Substitutions in a minibinder against a Pseudomonas antitoxin domain

The target was an antitoxin Xre/MbcA/ParS toxin-binding domain-containing protein from an unclassified Pseudomonas.

Target sequence: MHALNANVGTSSAYRVLLQTFLQIPAQAADLAIHHKVKARFPAELLKEFIDAGSFSREACEIIISLRALDARVSRRQLLSVSDGDRLFRVARVIALAEVAFGGRDKARRWLNAPKQRFRGNSLFGMLTTIVGAFLIEDTLSQLTEGYVL

Starting minibinder: MRFRRRYSDEELRERLREVYRENPELRAFENIEEAISLVSLREVEEFGERYFERLGGEELTEDDFEAALLAVLRRKLRRKR

Co-folded model of the target and the binder:
């Protein structure tokens, strides 16, 4: 159970969290996830994600401005494809962190810890670029390599 | 970058037991006391240097240290039959 294919029967914690966050079936293939993002997430889904406490309104700007989010929610609108892609990126990192740290509160503290390299900004700021997201994801993958997943 | 606090071997083992208790999914694995005995502070520090320094910050936080403990412990565990 130490192979990169450890998802088979050994770890679904990440996938269950992702399903909870974005309503993506835990066993969805990457192509199905791509189609889900292309179909655009409801803006309400992002609001619910924030309200559940895994992600702050202050960090929401990574995905969409708070003003735009509030307007879209009030009108029962969808996020754009690009905003939904950013939502997926954030949700993935949060799910990986919750598995890696064994809890939402610990993951949130770690992700929100200010860094002097970013002038007091948190690791959430790295999620504004694909390279930054990759660095965080790689680190979290190393934290979880012990096959608990 | 270094962890802020040095631990004796006994303090490290007690902290690892605490991490184990806080992470119930680890109960699916056997050999917890053997795995704990195989973790060294150097190994935890090397993990932190390798993976957390590239994420920035001036010091590794207590949460970074805990995450490194968990990651290194996970690498010592074997799944129960």
């Amino acid at each position: 159970m130490h192979a990169l294919n450890a998802n088979v029967g050994t770890s679904s914690a990440y996938r269950v969290l992702l399903q909870t966050f974005l309503q993506i079936p835990a066993q969805a293939a990457d192509l199905a996830i791509h189609h889900k993002v292309k179909a655009r997430f409801p803006a309400e889904l992002l609001k619910e994600f924030i309200d559940a406490g895994s992600f702050s309104r202050e960090a929401c700007e990574i995905i969409i401005s708070l003003r735009a989010l509030d307007a879209r929610v009030s009108r029962r609108q969808l996020l754009s494809v690009s905003d939904g892609d950013r939502l997926f990126r954030v949700a993935r990192v949060i799910a990986l962190a919750e598995v890696a740290f064994g809890g939402r509160d610990k993951a949130r503290r770690w992700l929100n810890a200010p860094k002097q390299r970013f002038r007091g900004n948190s690791l959430f700021g790295m999620l504004t670029t694909i390279v930054g997201a990759f660095l965080i994801e790689d680190t979290l993958s190393q934290l979880t390599e012990g096959y608990v997943l | 970058m270094r962890f802020r606090r040095r631990y004796s071997d006994e303090e490290l083992r007690e902290r690892l037991r605490e991490v184990y208790r806080e992470n119930p999914e680890l109960r699916a694995f056997e050999n917890i006391e053997e795995a704990i005995s195989l973790v060294s502070l150097r190994e935890v520090e090397e993990f932190g240097e390798r993976y957390f320094e590239r994420l920035g910050g001036e010091e590794l936080t207590e949460d970074d240290f805990e995450a490194a403990l968990l990651a290194v412990l996970r690498r010592k565990l074997r799944r129960k039959r």

Every structure and change in binding described here was predicted by computation, and none was measured.

Trial 1, p.Phe52Pro/p.Arg74Lys, ranked lower than the starting design, which remained the baseline. Phe52, in binder helix 4, had rested against target Trp110, Thr139 and Leu143. Arg74, in binder helix 5, had hydrogen-bonded to the target backbone at Val99 and Leu143. The variant could not be placed reliably. Proline disrupts helices and lysine offers fewer hydrogen-bonding groups than arginine, so either could have been responsible.

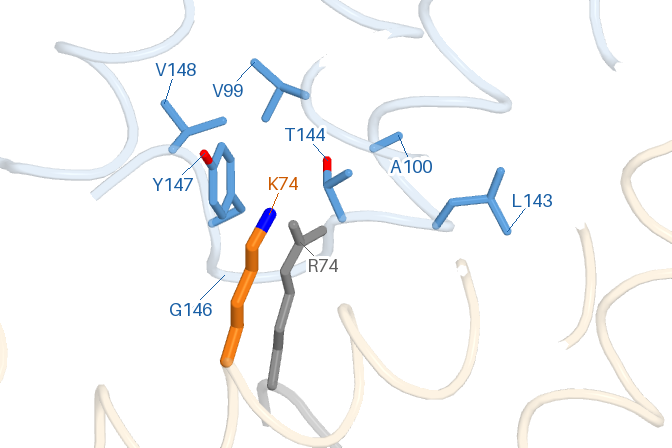
The p.Arg74Lys site near target Val99, Leu143 and Val148, with the old side chain gray, the new one orange and target residues blue. The close-ups each come from a single predicted structure, whose polar contacts are dashed; the discussion ignores those that don't recur across predictions.

In trial 2, p.Tyr51Leu/p.Gly57Leu/p.Leu70Tyr was predicted to boost binding and became the baseline. In helix 4, Leu51 gave up the tyrosine's hydrogen bonds to target Thr139 and Gln142 but packed against both residues and Leu143. Leu57, in the following loop, lay against target Lys115, whereas glycine had only grazed Arg117. Tyr70, in helix 5, lost the leucine's contact with target Phe101. The added nonpolar packing may have helped, although no substitution was isolated.

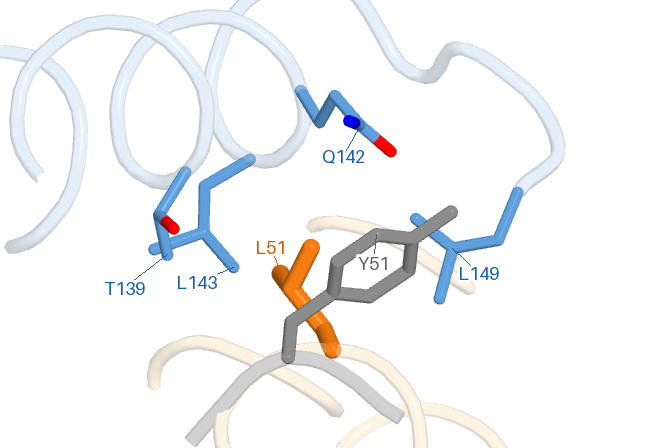
The p.Tyr51Leu site with target Thr139, Gln142 and Leu143.

Trial 3 introduced p.Arg50Glu/p.Glu53Ala, which was superior by the score and was carried forward. Neither helix 4 position held a steady contact with the target before or after. The binder shifted, regaining a hydrogen bond from its Arg75 to the backbone of target Gln142 but losing the salt bridge from its Glu22 to target Lys106. The contacts did not explain the gain.

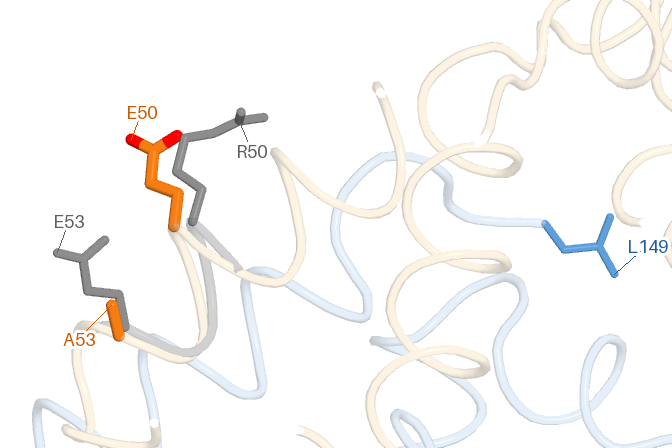
The p.Arg50Glu/p.Glu53Ala sites with target Leu149.

In trial 4, p.Ala71Gly ranked lower and was dropped. The alanine's methyl group, in helix 5, had packed against target Leu143, which glycine scarcely reached. As the pose shifted, binder Phe52 and Arg74 also lost their contacts with Leu143. Looser packing around this leucine was a plausible cause in this baseline.

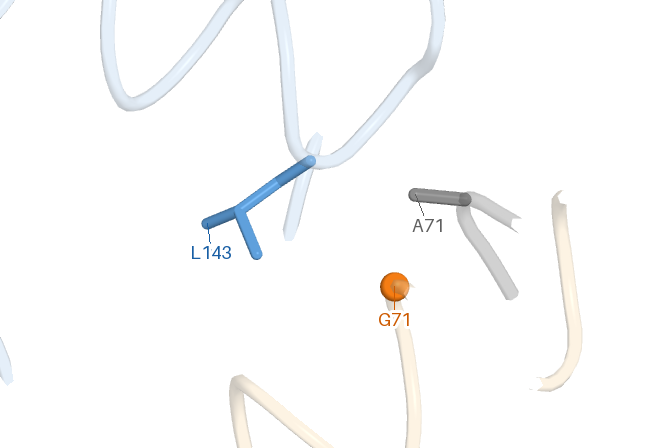
The p.Ala71Gly site with target Leu143.

The pair in trial 5, p.Leu55Phe/p.Tyr70Leu, ranked about level with the baseline and was not adopted. Leu55, in helix 4, had occupied a largely nonpolar patch formed by target Trp110, Met126, Leu135, Ile136 and Thr139. Phenylalanine kept these contacts and added Leu123, suggesting room for a ring. Position 70 went from packing on target Leu4 to brushing Val99 through Gly102. Opposing effects could have cancelled.

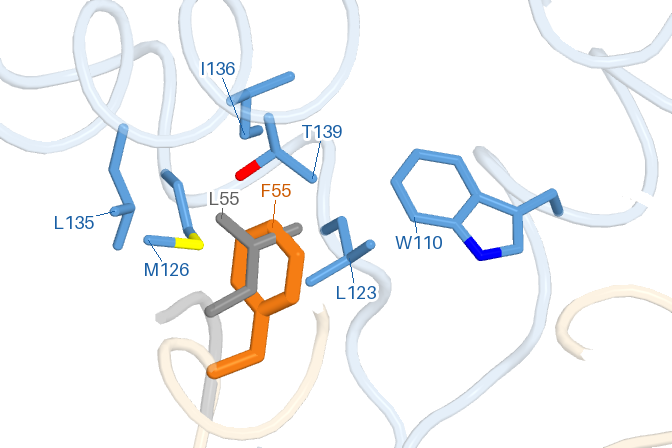
The p.Leu55Phe site with target Trp110, Leu123, Met126, Leu135, Ile136 and Thr139.

Trial 6, p.Ala67Leu, was predicted to diminish binding greatly and was discarded. Ala67, in helix 5, had fitted against target Phe101 and Leu143, and with leucine no dependable pose emerged. The surroundings were hydrophobic, but the space apparently suited only a small side chain.

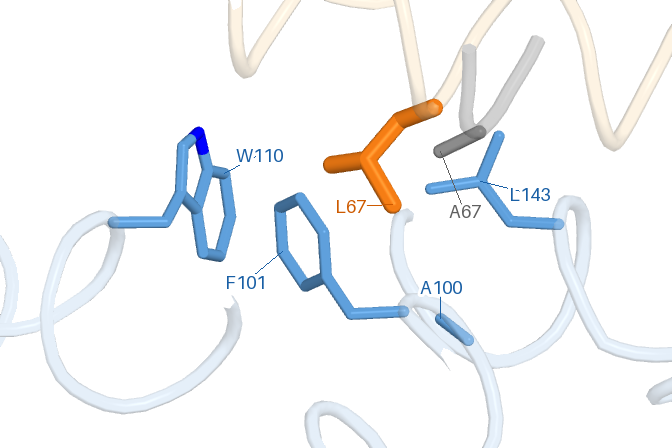
The p.Ala67Leu site with target Phe101, Trp110 and Leu143.

In trial 7, p.Tyr70Leu/p.Ala71Gly ranked higher and became the baseline. Leu70 packed on target Phe101 instead of Leu4, while Gly71 only skimmed Leu143 and Gly146. In the shifted pose, binder Phe47 reached target Gly146 and Val148, and binder Glu22 recovered its salt bridge to Lys106. Since Gly71 alone had ranked lower, the difference lay with Leu70, although its benefit may have depended on the neighbouring glycine.

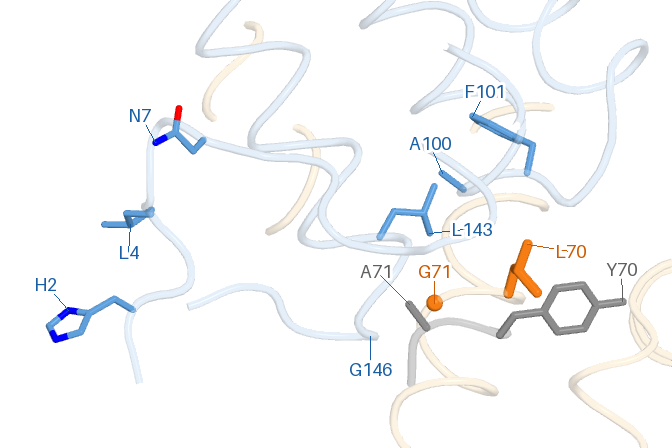
The p.Tyr70Leu/p.Ala71Gly sites with target Leu4, Phe101, Leu143 and Gly146.

Trial 8 tested p.Asp64Glu, which was predicted to boost binding and was retained. The aspartate, in helix 5, had formed a hydrogen bond with target Trp110 and a salt bridge with Lys115. Glutamate preserved both and also packed against the tryptophan, while binder Phe47 and Phe52 gained contact with target Leu143. The extra methylene probably improved the fit without sacrificing the charge.

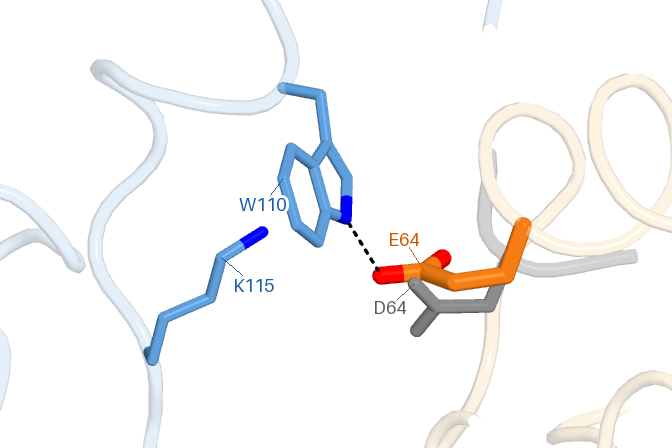
The p.Asp64Glu site with target Trp110 and Lys115.

With p.Leu51Phe/p.Phe52Tyr, trial 9 was far inferior by the score, and the baseline stood. Phe51 kept the leucine's contacts with target Gln142 and Leu143, but Tyr52 lost the phenylalanine's hold on Phe101, Trp110 and Leu143. The binder moved, and its Leu55 left target Trp110 and Met126. A hydroxyl may have been hard to bury in this nonpolar site, though Phe51 could also have contributed.

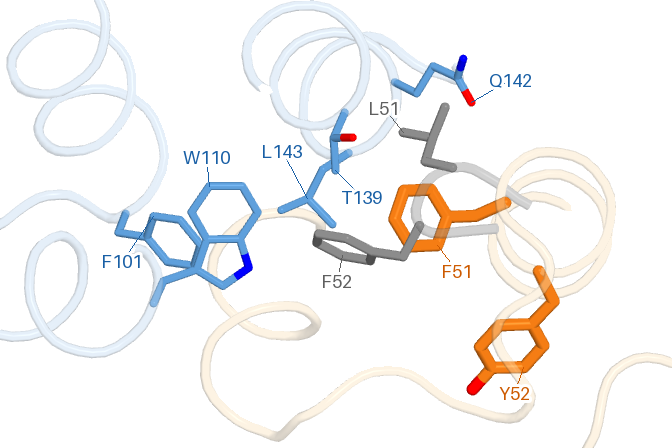
The p.Leu51Phe/p.Phe52Tyr sites with target Phe101, Trp110, Gln142 and Leu143.

Trial 10, p.Glu25Leu/p.Leu70Ala, ranked much lower and was set aside. Glu25, in helix 2, had made no lasting target contact, and Leu70 now lay only lightly against target Val99 through Gly102. The variant's placement was uncertain. Alanine may have left a gap, but such faint contacts did not explain so large a loss.

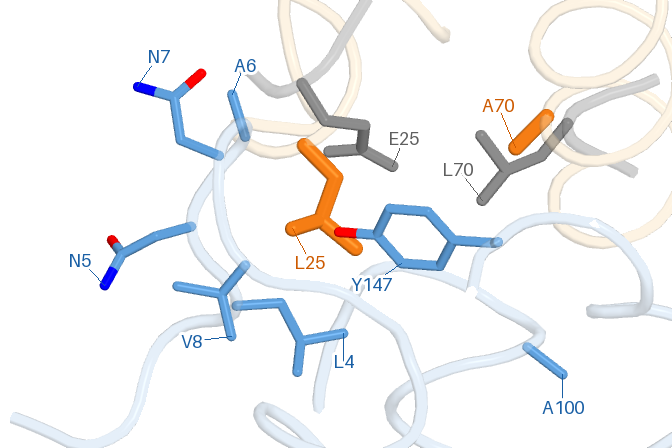
The p.Glu25Leu/p.Leu70Ala variant laid onto the earlier design's pose, with target Leu4 through Val8, Ala100 and Tyr147.

In trial 11, p.Glu25Ser/p.Arg78Leu was inferior by the score and was not kept. Position 25 still had no steady partner. Leu78, in helix 5, packed on target Leu149, where arginine had just touched Gly146. However, the shifted pose broke the salt bridge from binder Glu66 to target Lys106 and brought binder Arg15 near that lysine. The poorer charge pairing may have outweighed the new packing.

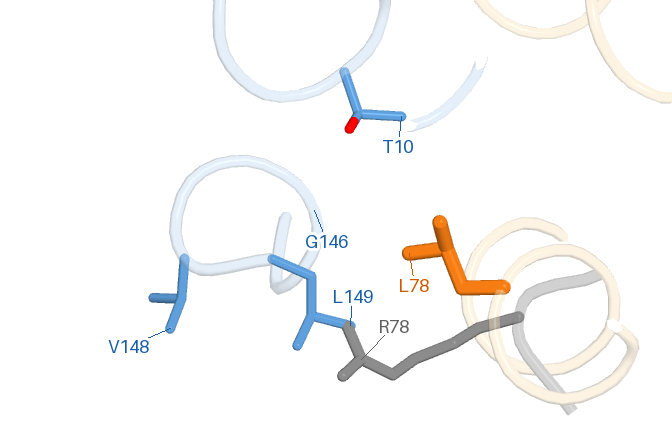
The p.Arg78Leu site with target Gly146, Val148 and Leu149.

For p.Leu26Ile/p.Ala67Lys in trial 12, binding was predicted to diminish sharply, and the baseline was unchanged. Leu26, in helix 2, had no regular contact with the target, whereas Ala67 had sat against target Phe101. No credible pose was obtained. A long, charged residue at 67 fitted the crowding explanation suggested by leucine, although an effect of Ile26 could not be excluded.

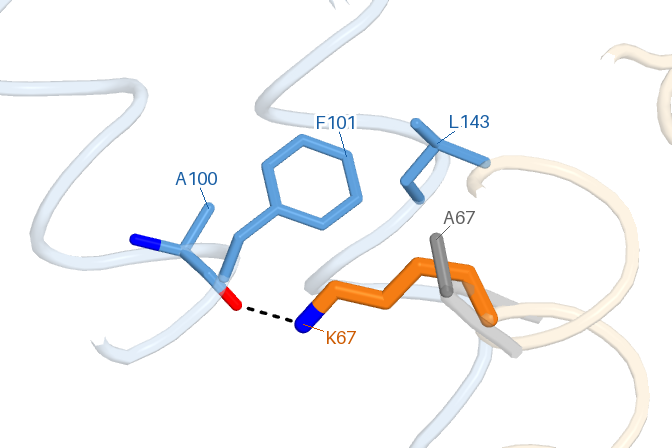
The p.Ala67Lys site with target Ala100, Phe101 and Leu143.

Trial 13 combined p.Arg54Thr/p.Arg75Lys/p.Arg81Ile and ranked lower, so it was abandoned. In helix 4, Thr54 exchanged the arginine's salt bridge with target Asp138 for a hydrogen bond to Thr139. Lys75, in helix 5, merely grazed target Glu145, as arginine had, and terminal position 81 stayed free. Removing positive charge beside an acidic residue may have been costly, even though binder Arg78 gained a salt bridge to Glu145.

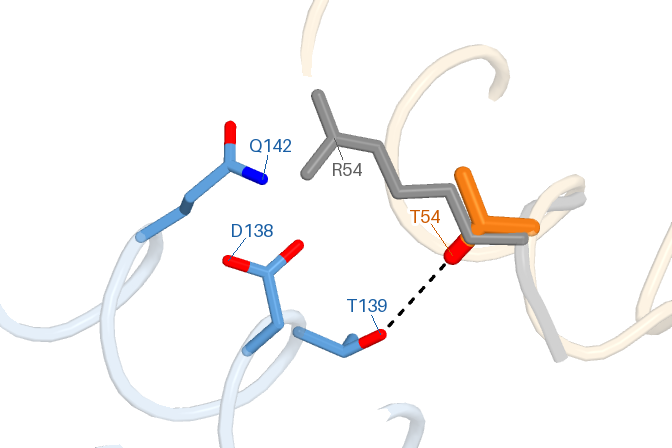
The p.Arg54Thr site with target Asp138, Thr139 and Gln142.

In trial 14, p.Glu59Asp/p.Arg74Ile proved far inferior by the score and was rejected. Shortening loop residue 59 removed a faint contact with target Gln116. Ile74 could not reproduce the arginine's hydrogen bond to the backbone of target Val99 and only brushed Thr144. The pose changed, and binder Glu22 and Glu66 both lost their salt bridges to target Lys106. As in trial 1, Arg74 seemed to be an anchor, although it was never changed alone.

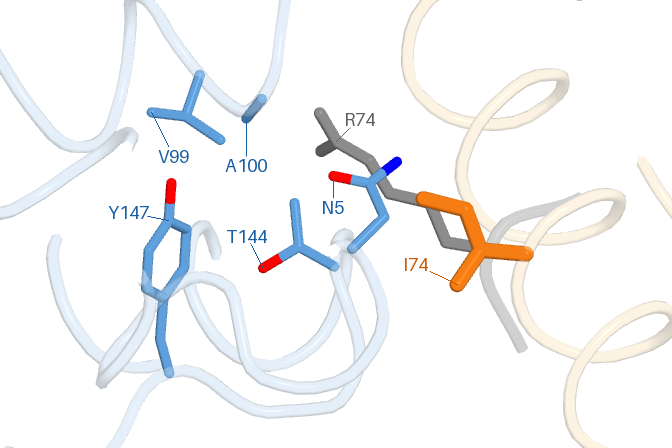
The p.Arg74Ile site with target Val99, Ala100, Thr144 and Tyr147.

Trial 15, p.Leu51Phe/p.Ala68Met, also ranked far lower and left the baseline in place. Phe51 again matched the leucine's contacts with target Gln142 and Leu143. Met68, in helix 5, lost the alanine's light touch on Leu143. Added bulk might have disturbed packing between the binder's helices, but the target contacts offered little explanation.

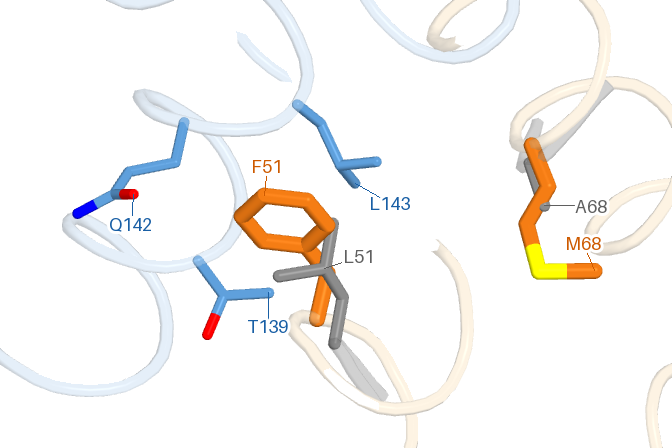
The p.Leu51Phe/p.Ala68Met sites with target Thr139, Gln142 and Leu143.

Trial 16 brought p.Ala28Gly/p.Glu59Leu, which was superior by the score and became the baseline. Gly28, in helix 2, and Leu59 had no steady target contact, and the glutamate's slight touch on target Gln116 disappeared. Elsewhere, binder Leu57, Asp63 and Ala67 gained packing on target Trp110, Phe101 and Leu143, respectively, while binder Arg54 lost its salt bridge to Asp138. The benefit was presumably indirect, and that bridge appeared dispensable.

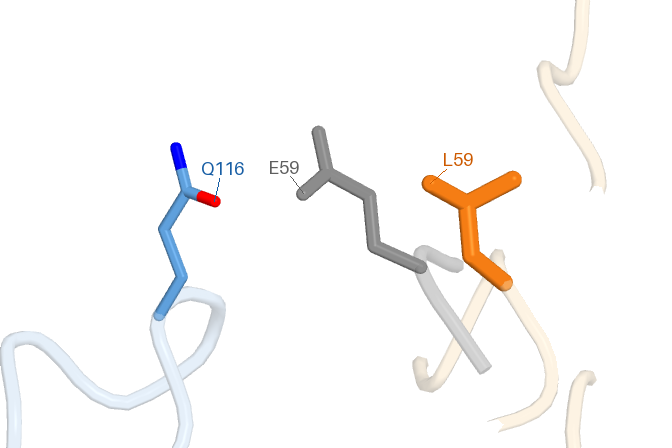
The p.Glu59Leu site with target Gln116.

In trial 17, p.Leu70Tyr was predicted to diminish binding markedly and was discarded. The ring packed on target Tyr147 instead of lying lightly along Val99 through Gly102. The binder shifted, and its Phe47 lost target Gly146, Tyr147 and Val148. Tyrosine thus seemed to gain one contact at the expense of a broader patch. Its acceptance in trial 2 had come with other substitutions and with alanine at 71.

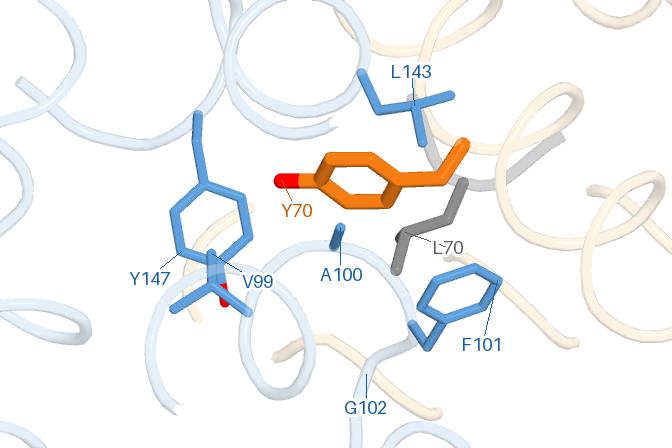
The p.Leu70Tyr site with target Val99 through Gly102 and Tyr147.

Trial 18, p.Leu51Phe/p.Leu70Ala, ranked well below the baseline, which was kept. Leu51 had packed on target Gln142, Leu143 and Val148, and Leu70 had bordered Phe101. The variant had no trustworthy pose. Each substitution had already appeared in much poorer designs, suggesting that leucine's size suited both sites, but neither was tested alone.

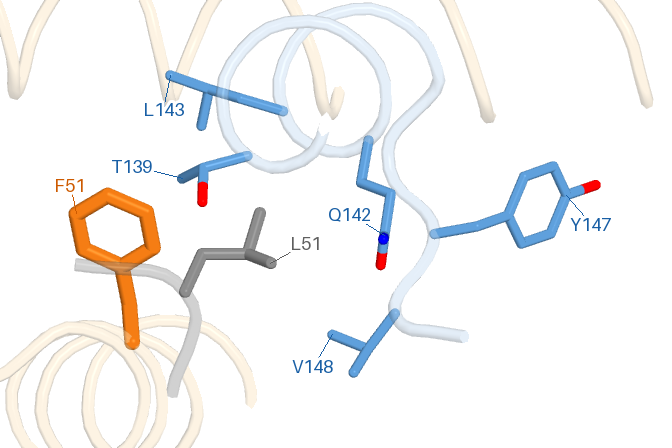
The p.Leu51Phe variant laid onto the earlier design's pose, with target Gln142, Leu143 and Val148.

In trial 19, p.Leu55His/p.Leu57Phe was much inferior by the score and was not adopted. His55 left the nonpolar patch around target Met126 and Ile136 and hydrogen-bonded to Arg117 and Gln142. Phe57 moved from target Lys115 onto Phe101, Thr139 and Leu143, still touching Trp110, and binder Phe47 lost Gly146 through Val148. Because phenylalanine had been accommodated at 55, histidine's polarity was a likelier problem than its size, although Phe57 may also have driven the rearrangement.

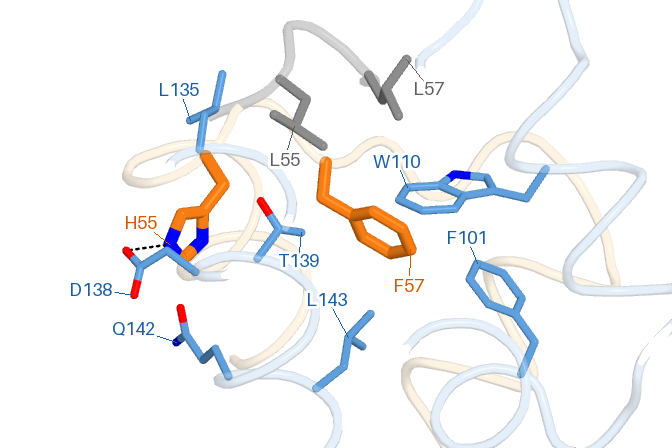
The p.Leu55His/p.Leu57Phe sites, with the old binder laid onto the new pose, beside target Phe101, Trp110, Thr139, Gln142 and Leu143.

The best design was that of trial 16, which ranked far higher than the start and had a confidently predicted interface. It carried p.Ala28Gly/p.Arg50Glu/p.Tyr51Leu/p.Glu53Ala/p.Gly57Leu/p.Glu59Leu/p.Asp64Glu/p.Ala71Gly.

Final sequence: MRFRRRYSDEELRERLREVYRENPELRGFENIEEAISLVSLREVEEFGEELFARLGLELLTEDEFEAALLGVLRRKLRRKR

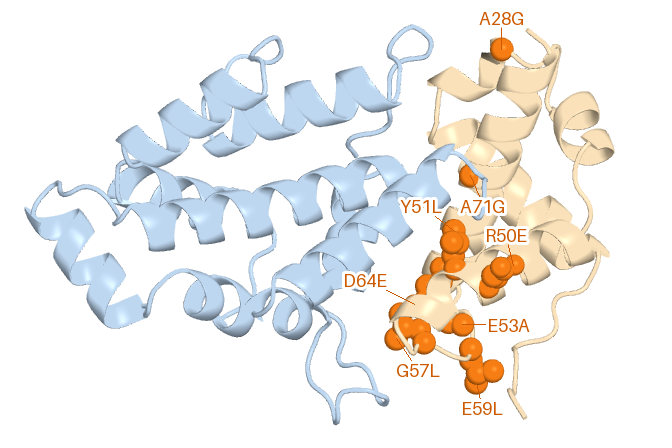
The whole final complex, with the target pale blue, the binder pale orange and side chains that differ from the start as orange spheres.

The predictions favored a close-fitting nonpolar core on binder helices 4 and 5 and the loop between them. Phe52 covered target Phe101, Trp110 and Leu143, a hydrophobic residue at 55 filled the patch by Met126 and Ile136, and Leu57 lay on Trp110 and Lys115. Phe47 and Leu51 covered target Leu143 and Val148. Position 67 was best left as alanine, and 70 as leucine when paired with Gly71.

Around this core, the predictions favored Glu64 against target Trp110, acidic residues at 22, 63 and 66 facing target Lys106 and Arg109, and Arg74 bonded to the backbone of target Val99. The better designs also kept arginines at 54, 75 and 78, near target Gln142 through Leu149. The clearest things to avoid were bulk at 67 and tyrosine at 70 beside Gly71. On evidence from combined substitutions only, the predictions also disfavored proline or tyrosine at 52, histidine at 55, phenylalanine at 51, alanine at 70 and replacement of Arg74.